# Reading a minibinder interface on a Vibrio HipA subdomain protein

The target is a HipA N-terminal subdomain 1 domain-containing protein from Vibrio, and the sequence here may cover just one domain.

Target sequence: MSQHRFQSQNNQLHVLCGWDRPLQGFFLVIDRDGTFESTPIYSNLYEDTPHPKTFDGFAVVLARFGIDMPSGLLEALASDKALNTGNSINRWT

Starting minibinder, 92 residues: MSSELKKAIFRLKKKAREVLPENPEALRLLDVIVRRLLSAMEKSPRKLIEYAKEYEEDLVANLEDPEEVEAVKEAFREFEEELRRLAEEEEQ

Co-folded model of the target and the binder:
Amino acid sequence: MSQHRFQSQNNQLHVLCGWDRPLQGFFLVIDRDGTFESTPIYSNLYEDTPHPKTFDGFAVVLARFGIDMPSGLLEALASDKALNTGNSINRWT
Amino acid sequence: MSSELKKAIFRLKKKAREVLPENPEALRLLDVIVRRLLSAMEKSPRKLIEYAKEYEEDLVANLEDPEEVEAVKEAFREFEEELRRLAEEEEQ
């Protein structure tokens, strides 16, 4: 899977999103920054369409949590899908 | 088959969790991987082996300690062997 990691602007939340090549879909997980709790703040797996072929629905989720997407993230995610990118780790600031 | 696959996935989770450091990013990715495998149980044991090989690479990329890397790889190897046995039983 491609892994895109960034923090919310107030540094309270951590986002992990990407393209899951095995399952051919996008994913999104939101956690409290700096900790692991078994229940995340948000997970794509509880959606009716848990692995969508576009990121637009997850962009709406991020906006609902007040989280700004880093510049260039949407382009990188589209490229990951188009290239069917495997293991990669990207940290955004 | 579904019950045995679920048990195997939870054994993988337990073994990998025991050997991972207290590292929130690696622990979250392990949880993502486990949930992805659970959501894909309707496939086949051989398909889950293919997924596990990719997910192993994704998880170990978050680790810097070679001993932790090797311990995670061992947990995935045991999981794949278990699934291989289930696949052979299904094919008979």
């Amino acid at each position: 899977m491609s892994q895109h990691r960034f923090q919310s602007q107030n540094n309270q939340l951590h986002v992990l999103c990407g393209w899951d090549r095995p399952l051919q879909g996008f994913f999104l997980v939101i956690d409290r920054d700096g900790t692991f709790e078994s229940t995340p703040i948000y997970s794509n797996l509880y959606e009716d369409t848990p692995h969508p072929k576009t990121f637009d629905g997850f962009a709406v989720v991020l906006a609902r949590f007040g989280i700004d997407m880093p510049s260039g993230l949407l382009e990188a995610l589209a490229s990951d899908k188009a290239l069917n990118t495997g293991n990669s780790i990207n940290r955004w600031t | 088959m579904s019950s045995e696959l679920k048990k195997a996935i939870f054994r993988l989770k337990k073994k990998a969790r025991e050997v991972l450091p207290e590292n929130p990013e690696a622990l979250r990715l392990l949880d993502v991987i486990v949930r992805r495998l659970l959501s894909a149980m309707e496939k086949s044991p051989r398909k889950l082996i293919e997924y596990a090989k990719e997910y192993e690479e994704d998880l170990v990329a978050n680790l810097e300690d070679p001993e932790e890397v090797e311990a995670v790889k061992e947990a995935f190897r045991e999981f794949e062997e278990e699934l291989r046995r289930l696949a052979e039983e299904e094919e008979q």

The site is a face of β-strands carrying target M1, Q3, R5, H14, F27 and V29, with N87, I89 and R91 alongside. It is bordered by the target's F36 loop and by a patch comprising D20, R21, P22, L23 and L45. The binder lays helices 2 and 3 across this surface. All structures and binding outcomes here are computational predictions, and none is measured.

## E25M/L29R/R36K/A61V

According to the structural model, E25M/L29R/R36K/A61V sharply decreases binding. In the starting design, binder E25 pairs with target R5 and R91, and binder R36 with target D20, while binder L29 and A61 rest on target M1 and I89, respectively. The candidate cannot be placed reliably, so its contacts are unknown. Removing an acid and adding an arginine near the target's arginines is a plausible cause. The starting design remains the current lead.

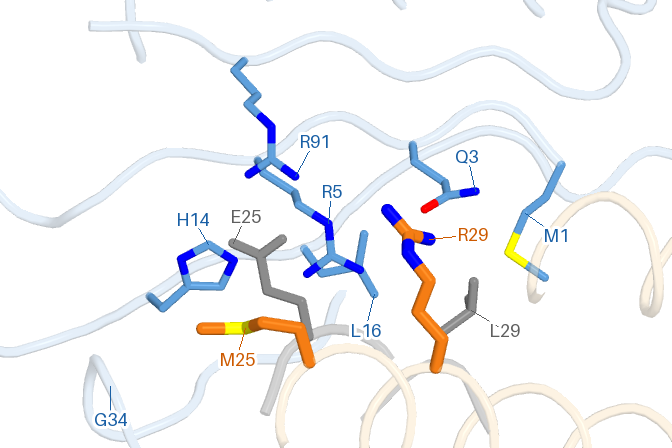
E25M and L29R laid onto the earlier pose near target M1, R5 and R91, with old side chains gray, new ones orange and target residues blue. The close-ups each come from a single predicted structure, whose polar contacts are dashed; some don't hold up in repeat predictions, and the text doesn't count them.

## R36V/A61R

The predicted effect of R36V/A61R is improved engagement. Binder V36 gives up the salt bridge to target D20 but stays against target L23. Binder R61 reaches further than alanine, lying along target N87, S88 and I89 and hydrogen bonding to the N87 backbone. Binder R28 also shifts from target D31 toward H14. Either mutation could supply the gain, and both are carried forward.

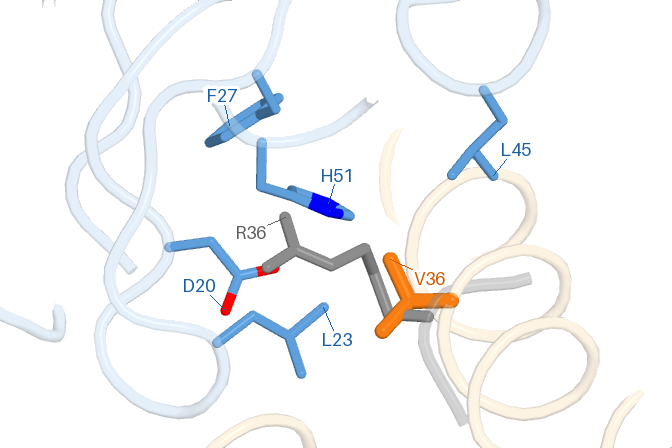
R36V beside target D20, L23 and L45.

## D31N/V36T

With D31N/V36T, the binder is predicted to hold the target more tightly. Yet binder N31 only grazes target F36, where the aspartate packed, and binder T36 exchanges valine's packing against target L23 for light contact with target D20, L23, L45 and H51. Threonine may suit that partly polar patch. Elsewhere, binder R28 pairs with target D33 and binder S39 meets target L45. This candidate becomes the current lead.

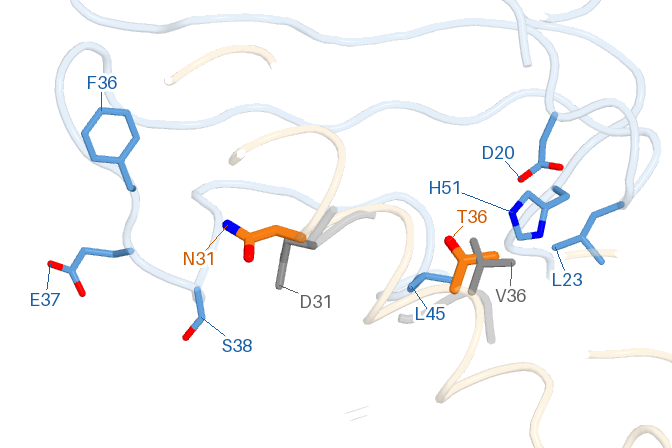
D31N and V36T with target F36, D20, L23 and H51.

## Y51A/N62I

If Y51A/N62I is introduced, binding is expected to stay about the same. Binder A51 keeps the tyrosine's contact with target P22 but loses target L23, which binder K43 picks up. Binder I62 trades hydrogen bonds to target Q3 and R5 for packing against target I89. These exchanges may cancel, and the current lead stands.

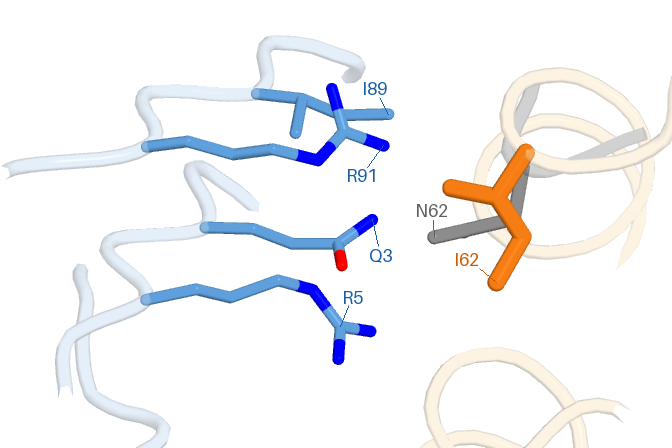
N62I among target Q3, R5, I89 and R91.

## R28Y/Y51R

For the R28Y/Y51R candidate, modelled binding deteriorates. Binder Y28 loses arginine's salt bridge to target D33, although it lies against target H14, D31 and F36 and bonds to the backbone of target R32 and G34. Binder R51 still covers target P22 and L23, perhaps less suitably than an aromatic ring. The contacts do not clearly explain the loss, and neither mutation is kept.

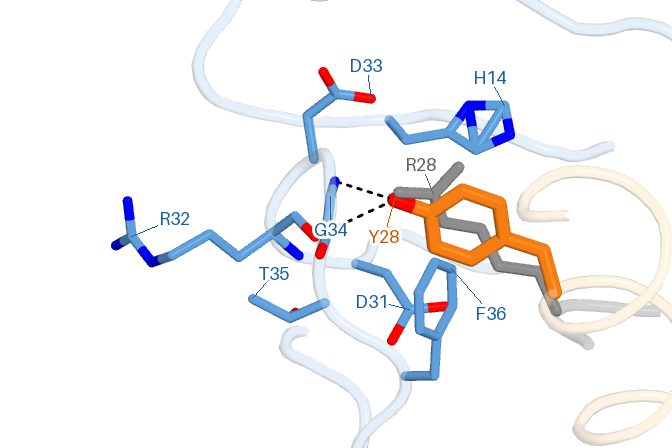
R28Y near target H14, D31, D33 and F36.

## E25P/T36P/Y51M/N62V

The model has E25P/T36P/Y51M/N62V greatly decreasing binding. Binder P25 retains the backbone hydrogen bond to target R5 but loses the salt bridge to target R91. Binder V62 leaves target Q3 and R5 for I89, while binder M51 keeps the tyrosine's partners. Binder P36 sits against target L23, but proline lacks the amide hydrogen a helix needs, so strain in helix 2 is a reasonable suspicion. The set is dropped.

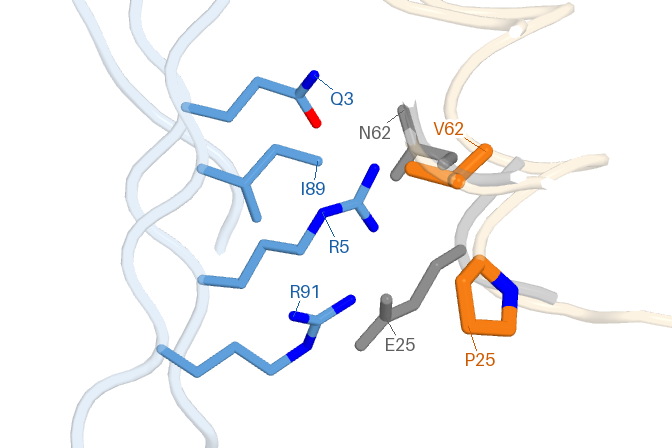
E25P and N62V with target Q3, R5, I89 and R91.

## V32A/E57R

Computed engagement with V32A/E57R is comparable to that of the current lead. Binder V32 sits on target F27 and V29, whereas alanine just brushes the latter. Binder E57 hardly reaches target N87, and its replacement puts a positive charge near target R21. Both changes look unfavorable, though a new salt bridge from binder E25 to target R5 may compensate. Neither is adopted.

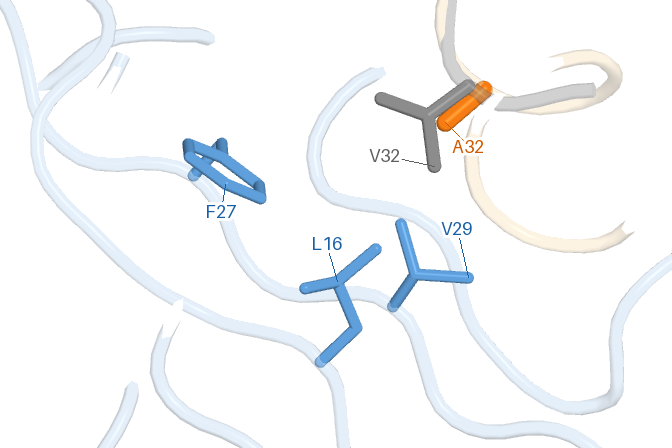
V32A over target L16, F27 and V29.

## E54R/Y55F

With E54R/Y55F, the predicted hold on the target is far looser. In the current lead, binder E54 pairs with target R21, and binder Y55 lies against target M1, D20 and P22 while hydrogen bonding to that aspartate. The candidate has no dependable pose. Reversing the charge and removing the hydroxyl would undo two adjacent polar links, which probably explains the result, though their shares cannot be separated. Both mutations are discarded.

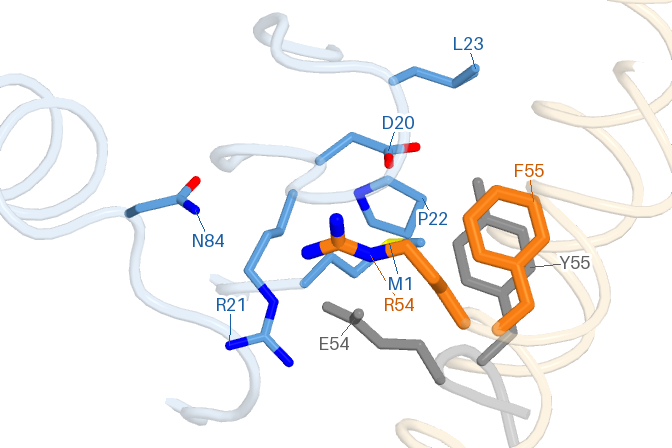
E54R and Y55F beside target M1, D20, R21 and P22.

## R35Q/E54K

Introducing R35Q/E54K is expected to weaken binding. Binder K54 still touches target P22 but now faces target R21 with a like charge, in place of a salt bridge. Binder Q35 loses arginine's packing against target P40 and only skims target L45. The broken charge pair seems the likelier cause, and the current lead is unchanged.

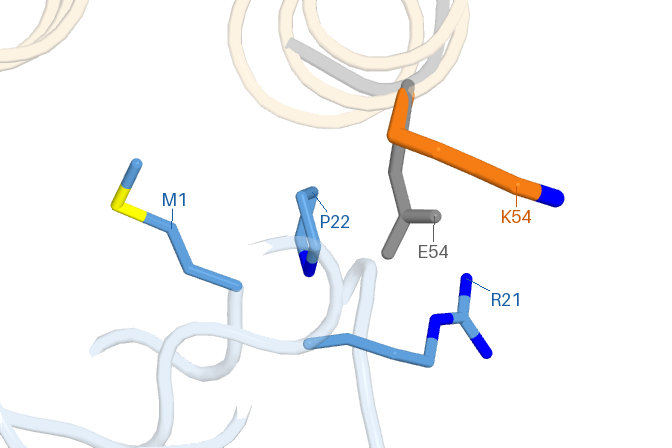
E54K next to target M1, R21 and P22.

## R17Q/S39Q

For R17Q/S39Q, predicted binding declines. Binder position 17, on helix 1, has no persistent target contact with either side chain, and binder Q39 meets target L45 as serine does. Binder P24 loses its contact with target F36, but nothing at the mutated positions accounts for the result. The pair is not kept.

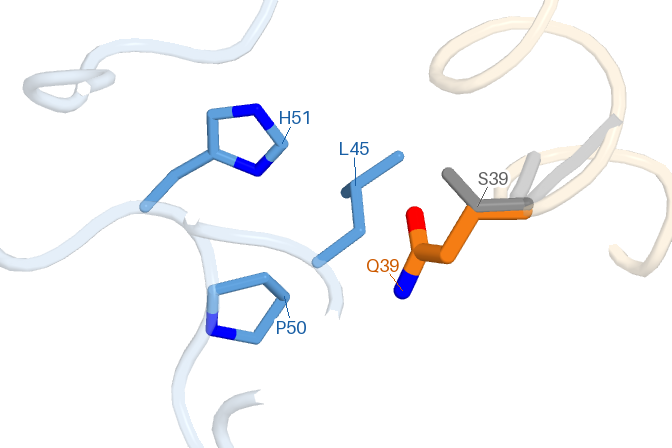
S39Q near target L45, P50 and H51.

## R17K/E25W

According to the model, R17K/E25W leaves binding essentially unaffected. Binder W25 loses the backbone hydrogen bond to target R5 and the salt bridge to target R91, but spreads its ring over target R5, H14 and V15. Binder K17 gains a salt bridge to target E37 as binder R28 loses its own to target D33. Gains plausibly offset losses, and the current lead stays.

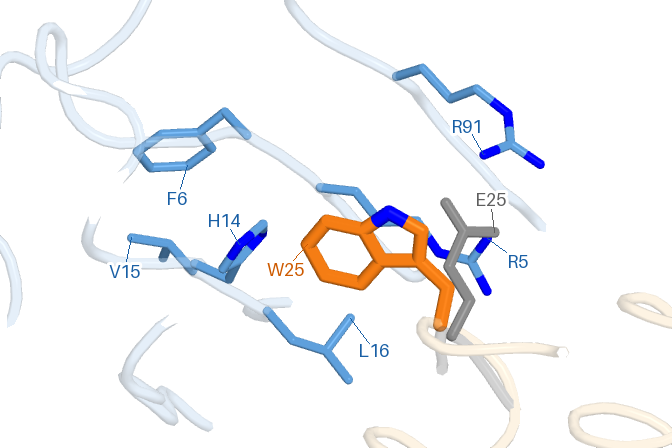
E25W against target R5, H14, V15 and R91.

## E25Y/R61H

The computed effect of E25Y/R61H on engagement is negligible. Binder Y25 keeps the backbone bond to target R5 and lies on target R5 and H14, perhaps making up for the lost pairing with target R91. Binder H61 covers target N87, S88 and I89 much as arginine does, and still hydrogen bonds to N87. Neither mutation is carried forward.

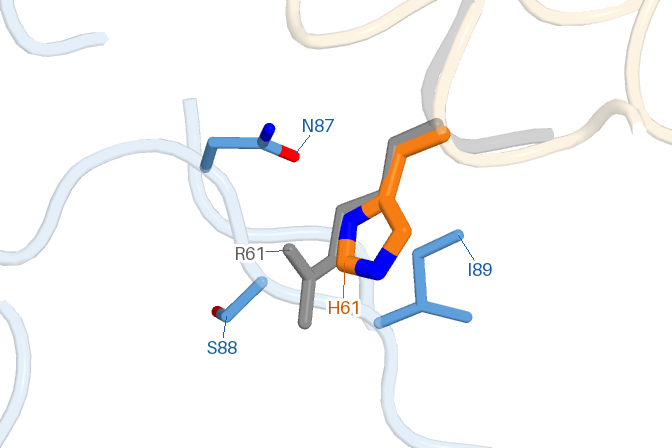
R61H along target N87, S88 and I89.

## E25D/R35N/D58S/R61S

With E25D/R35N/D58S/R61S, the binder is predicted to bind more tightly. Binder D25 forms salt bridges to both target R5 and R91, where the current lead's glutamate pairs only with R91. Binder S58 packs less against target M1 but keeps hydrogen bonds to target M1, Q3 and N87. Binder S61 replaces arginine's broad packing with bonds to target Q3 and N87, and binder N35 leaves target P40 to skim L45.

Short polar side chains seem to fit these strands well, although no single mutation can take the credit. The bridge from binder R28 to target D33 disappears, suggesting it is dispensable. All four mutations enter the current lead.

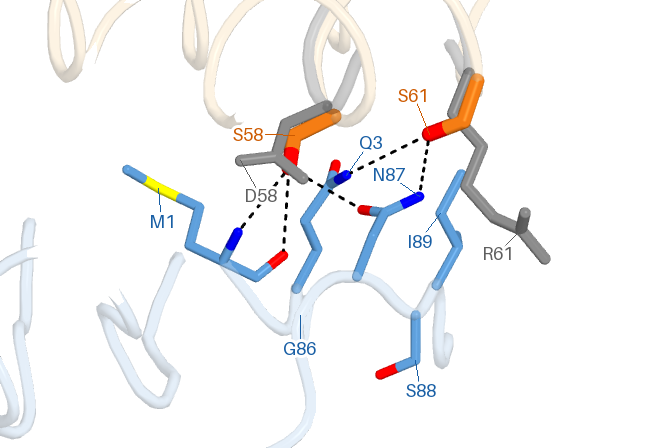
D58S and R61S with target M1, Q3 and N87.

## N35Q/T36N/S58H/N62Q

If N35Q/T36N/S58H/N62Q is introduced, binding is expected to weaken greatly. The contacts give little warning. Binder Q35 and N36 turn glancing contacts into hydrogen bonds, the first to target S43 and the second to target D20 and H51. Binder H58 bonds to the backbone of target M1 and G86, and binder Q62 retains target Q3 and R5. However, binder positions 58 and 61 both lose their bonds to target Q3, so the larger side chains may disturb a close fit. The set is rejected.

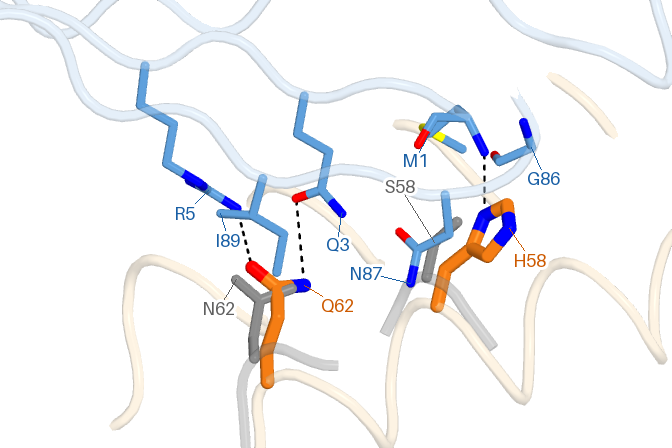
S58H and N62Q among target M1, Q3, R5, G86 and N87.

## P24R/S58D

For P24R/S58D, modelled binding persists about unchanged. Binder R24 touches target G34, whereas proline rests on target F36. Restoring binder D58 keeps the bonds to target M1 and Q3 and exchanges the one to target N87 for packing against M1. This suggests that serine is not essential there. The current lead is retained.

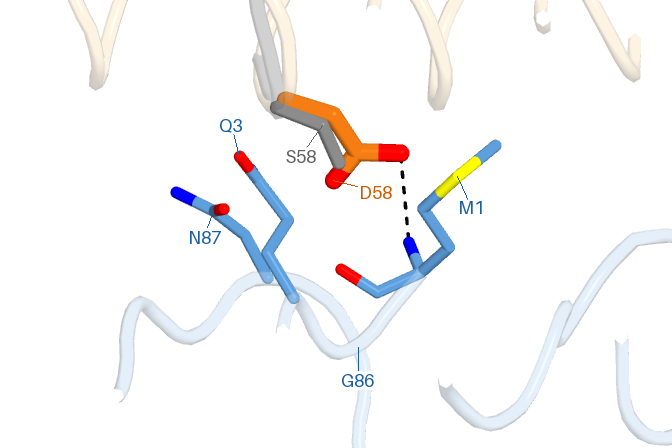
S58D beside target M1, Q3, G86 and N87.

## L29I/E80H

The model finds that L29I/E80H makes little difference to binding. Binder I29 shifts from leucine's partner, target M1, to target Q3 and L16, so a similar aliphatic side chain appears acceptable. Binder position 80, on helix 4, makes no lasting target contact before or after. Neither mutation is taken up.

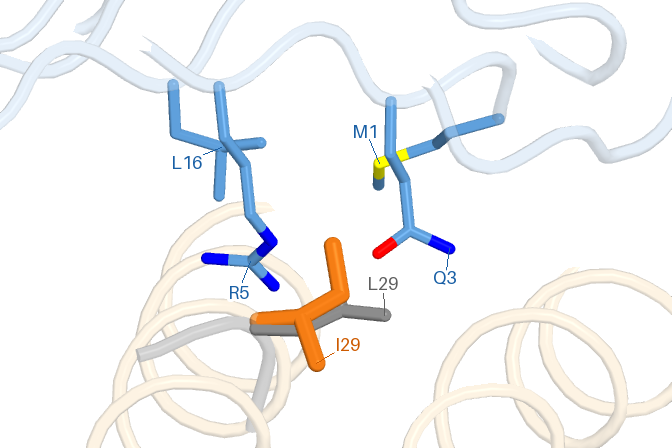
L29I near target M1, Q3, R5 and L16.

## L29R/Y55H

Predicted engagement with L29R/Y55H is severely reduced. Binder L29 and Y55 both lie against target M1 in the current lead, and the tyrosine also bonds to target D20. The model finds no reliable placement for the candidate. Arginine probably brings charge into a hydrophobic contact, while histidine may be too short to replace tyrosine. Each position has now changed in two heavily penalized candidates, though never alone. Both mutations are dropped.

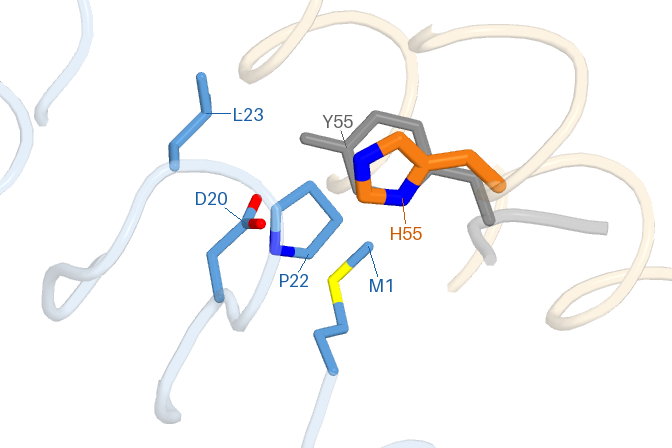
Y55H with target M1, D20, P22 and L23.

## L29F/V32I/E54P/E57Q

With L29F/V32I/E54P/E57Q, the binder is predicted to bind more loosely. Binder F29 keeps target M1 and adds Q3, binder I32 exchanges target F27 for L16, and binder Q57 remains at the fringe of target N87. Binder P54 retains target P22 but loses the salt bridge to target R21 and may distort helix 3. That makes it the main suspect, though binder S61 also loses its bond to target Q3. The current lead stands.

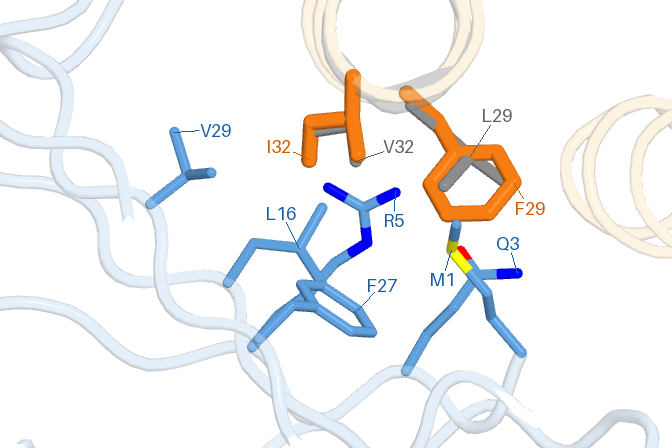
L29F and V32I over target M1, Q3, L16, F27 and V29.

## The best design

The best design comes from the E25D/R35N/D58S/R61S candidate. Relative to the start it carries E25D/D31N/R35N/R36T/D58S/A61S, and it is predicted to bind far better, with a confidently modelled interface.

Final sequence: MSSELKKAIFRLKKKAREVLPENPDALRLLNVIVNTLLSAMEKSPRKLIEYAKEYEESLVSNLEDPEEVEAVKEAFREFEEELRRLAEEEEQ

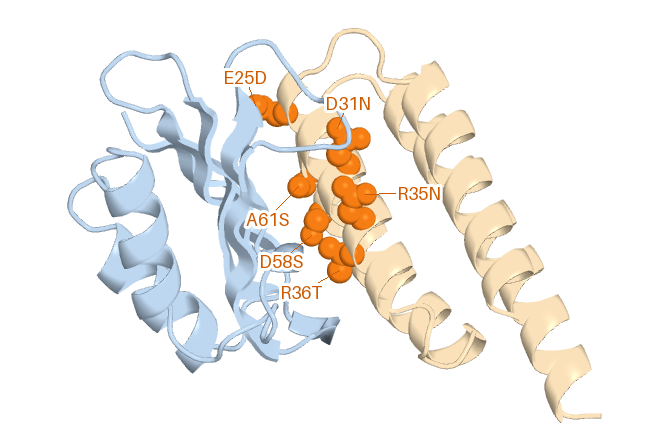
The final complex, with the target pale blue, the binder pale orange and side chains that differ from the start as orange spheres.

## What this target wants

The predictions favor a hydrophobic center ringed by polar links, although every mutation comes with others, so individual preferences are inferences. On helix 2, aliphatic binder residues at 29 and 32 cover target M1, F27 and V29, while binder P24, L27, R28 and N31 gather around target F36. Aspartate at binder 25 engages target R5 and R91, though aromatic rings appear tolerated there. Small binder residues, T36 and S39, suit the patch around target L23 and L45.

On helix 3, the predictions favor an acid at binder 54 facing target R21 and tyrosine at binder 55 bonding to target D20. Binder Y51 covers target P22 and L23 but seems less essential. Short polar side chains at binder 58, 61 and 62 supply hydrogen bonds to target M1, Q3, R5 and N87.

The changes to avoid in the binder, on these predictions, are a positive charge at 29 or 54, loss of Y55, proline within the interface helices, and enlarging several of the small polar residues at once. Extra contacts do not by themselves mean better predicted binding.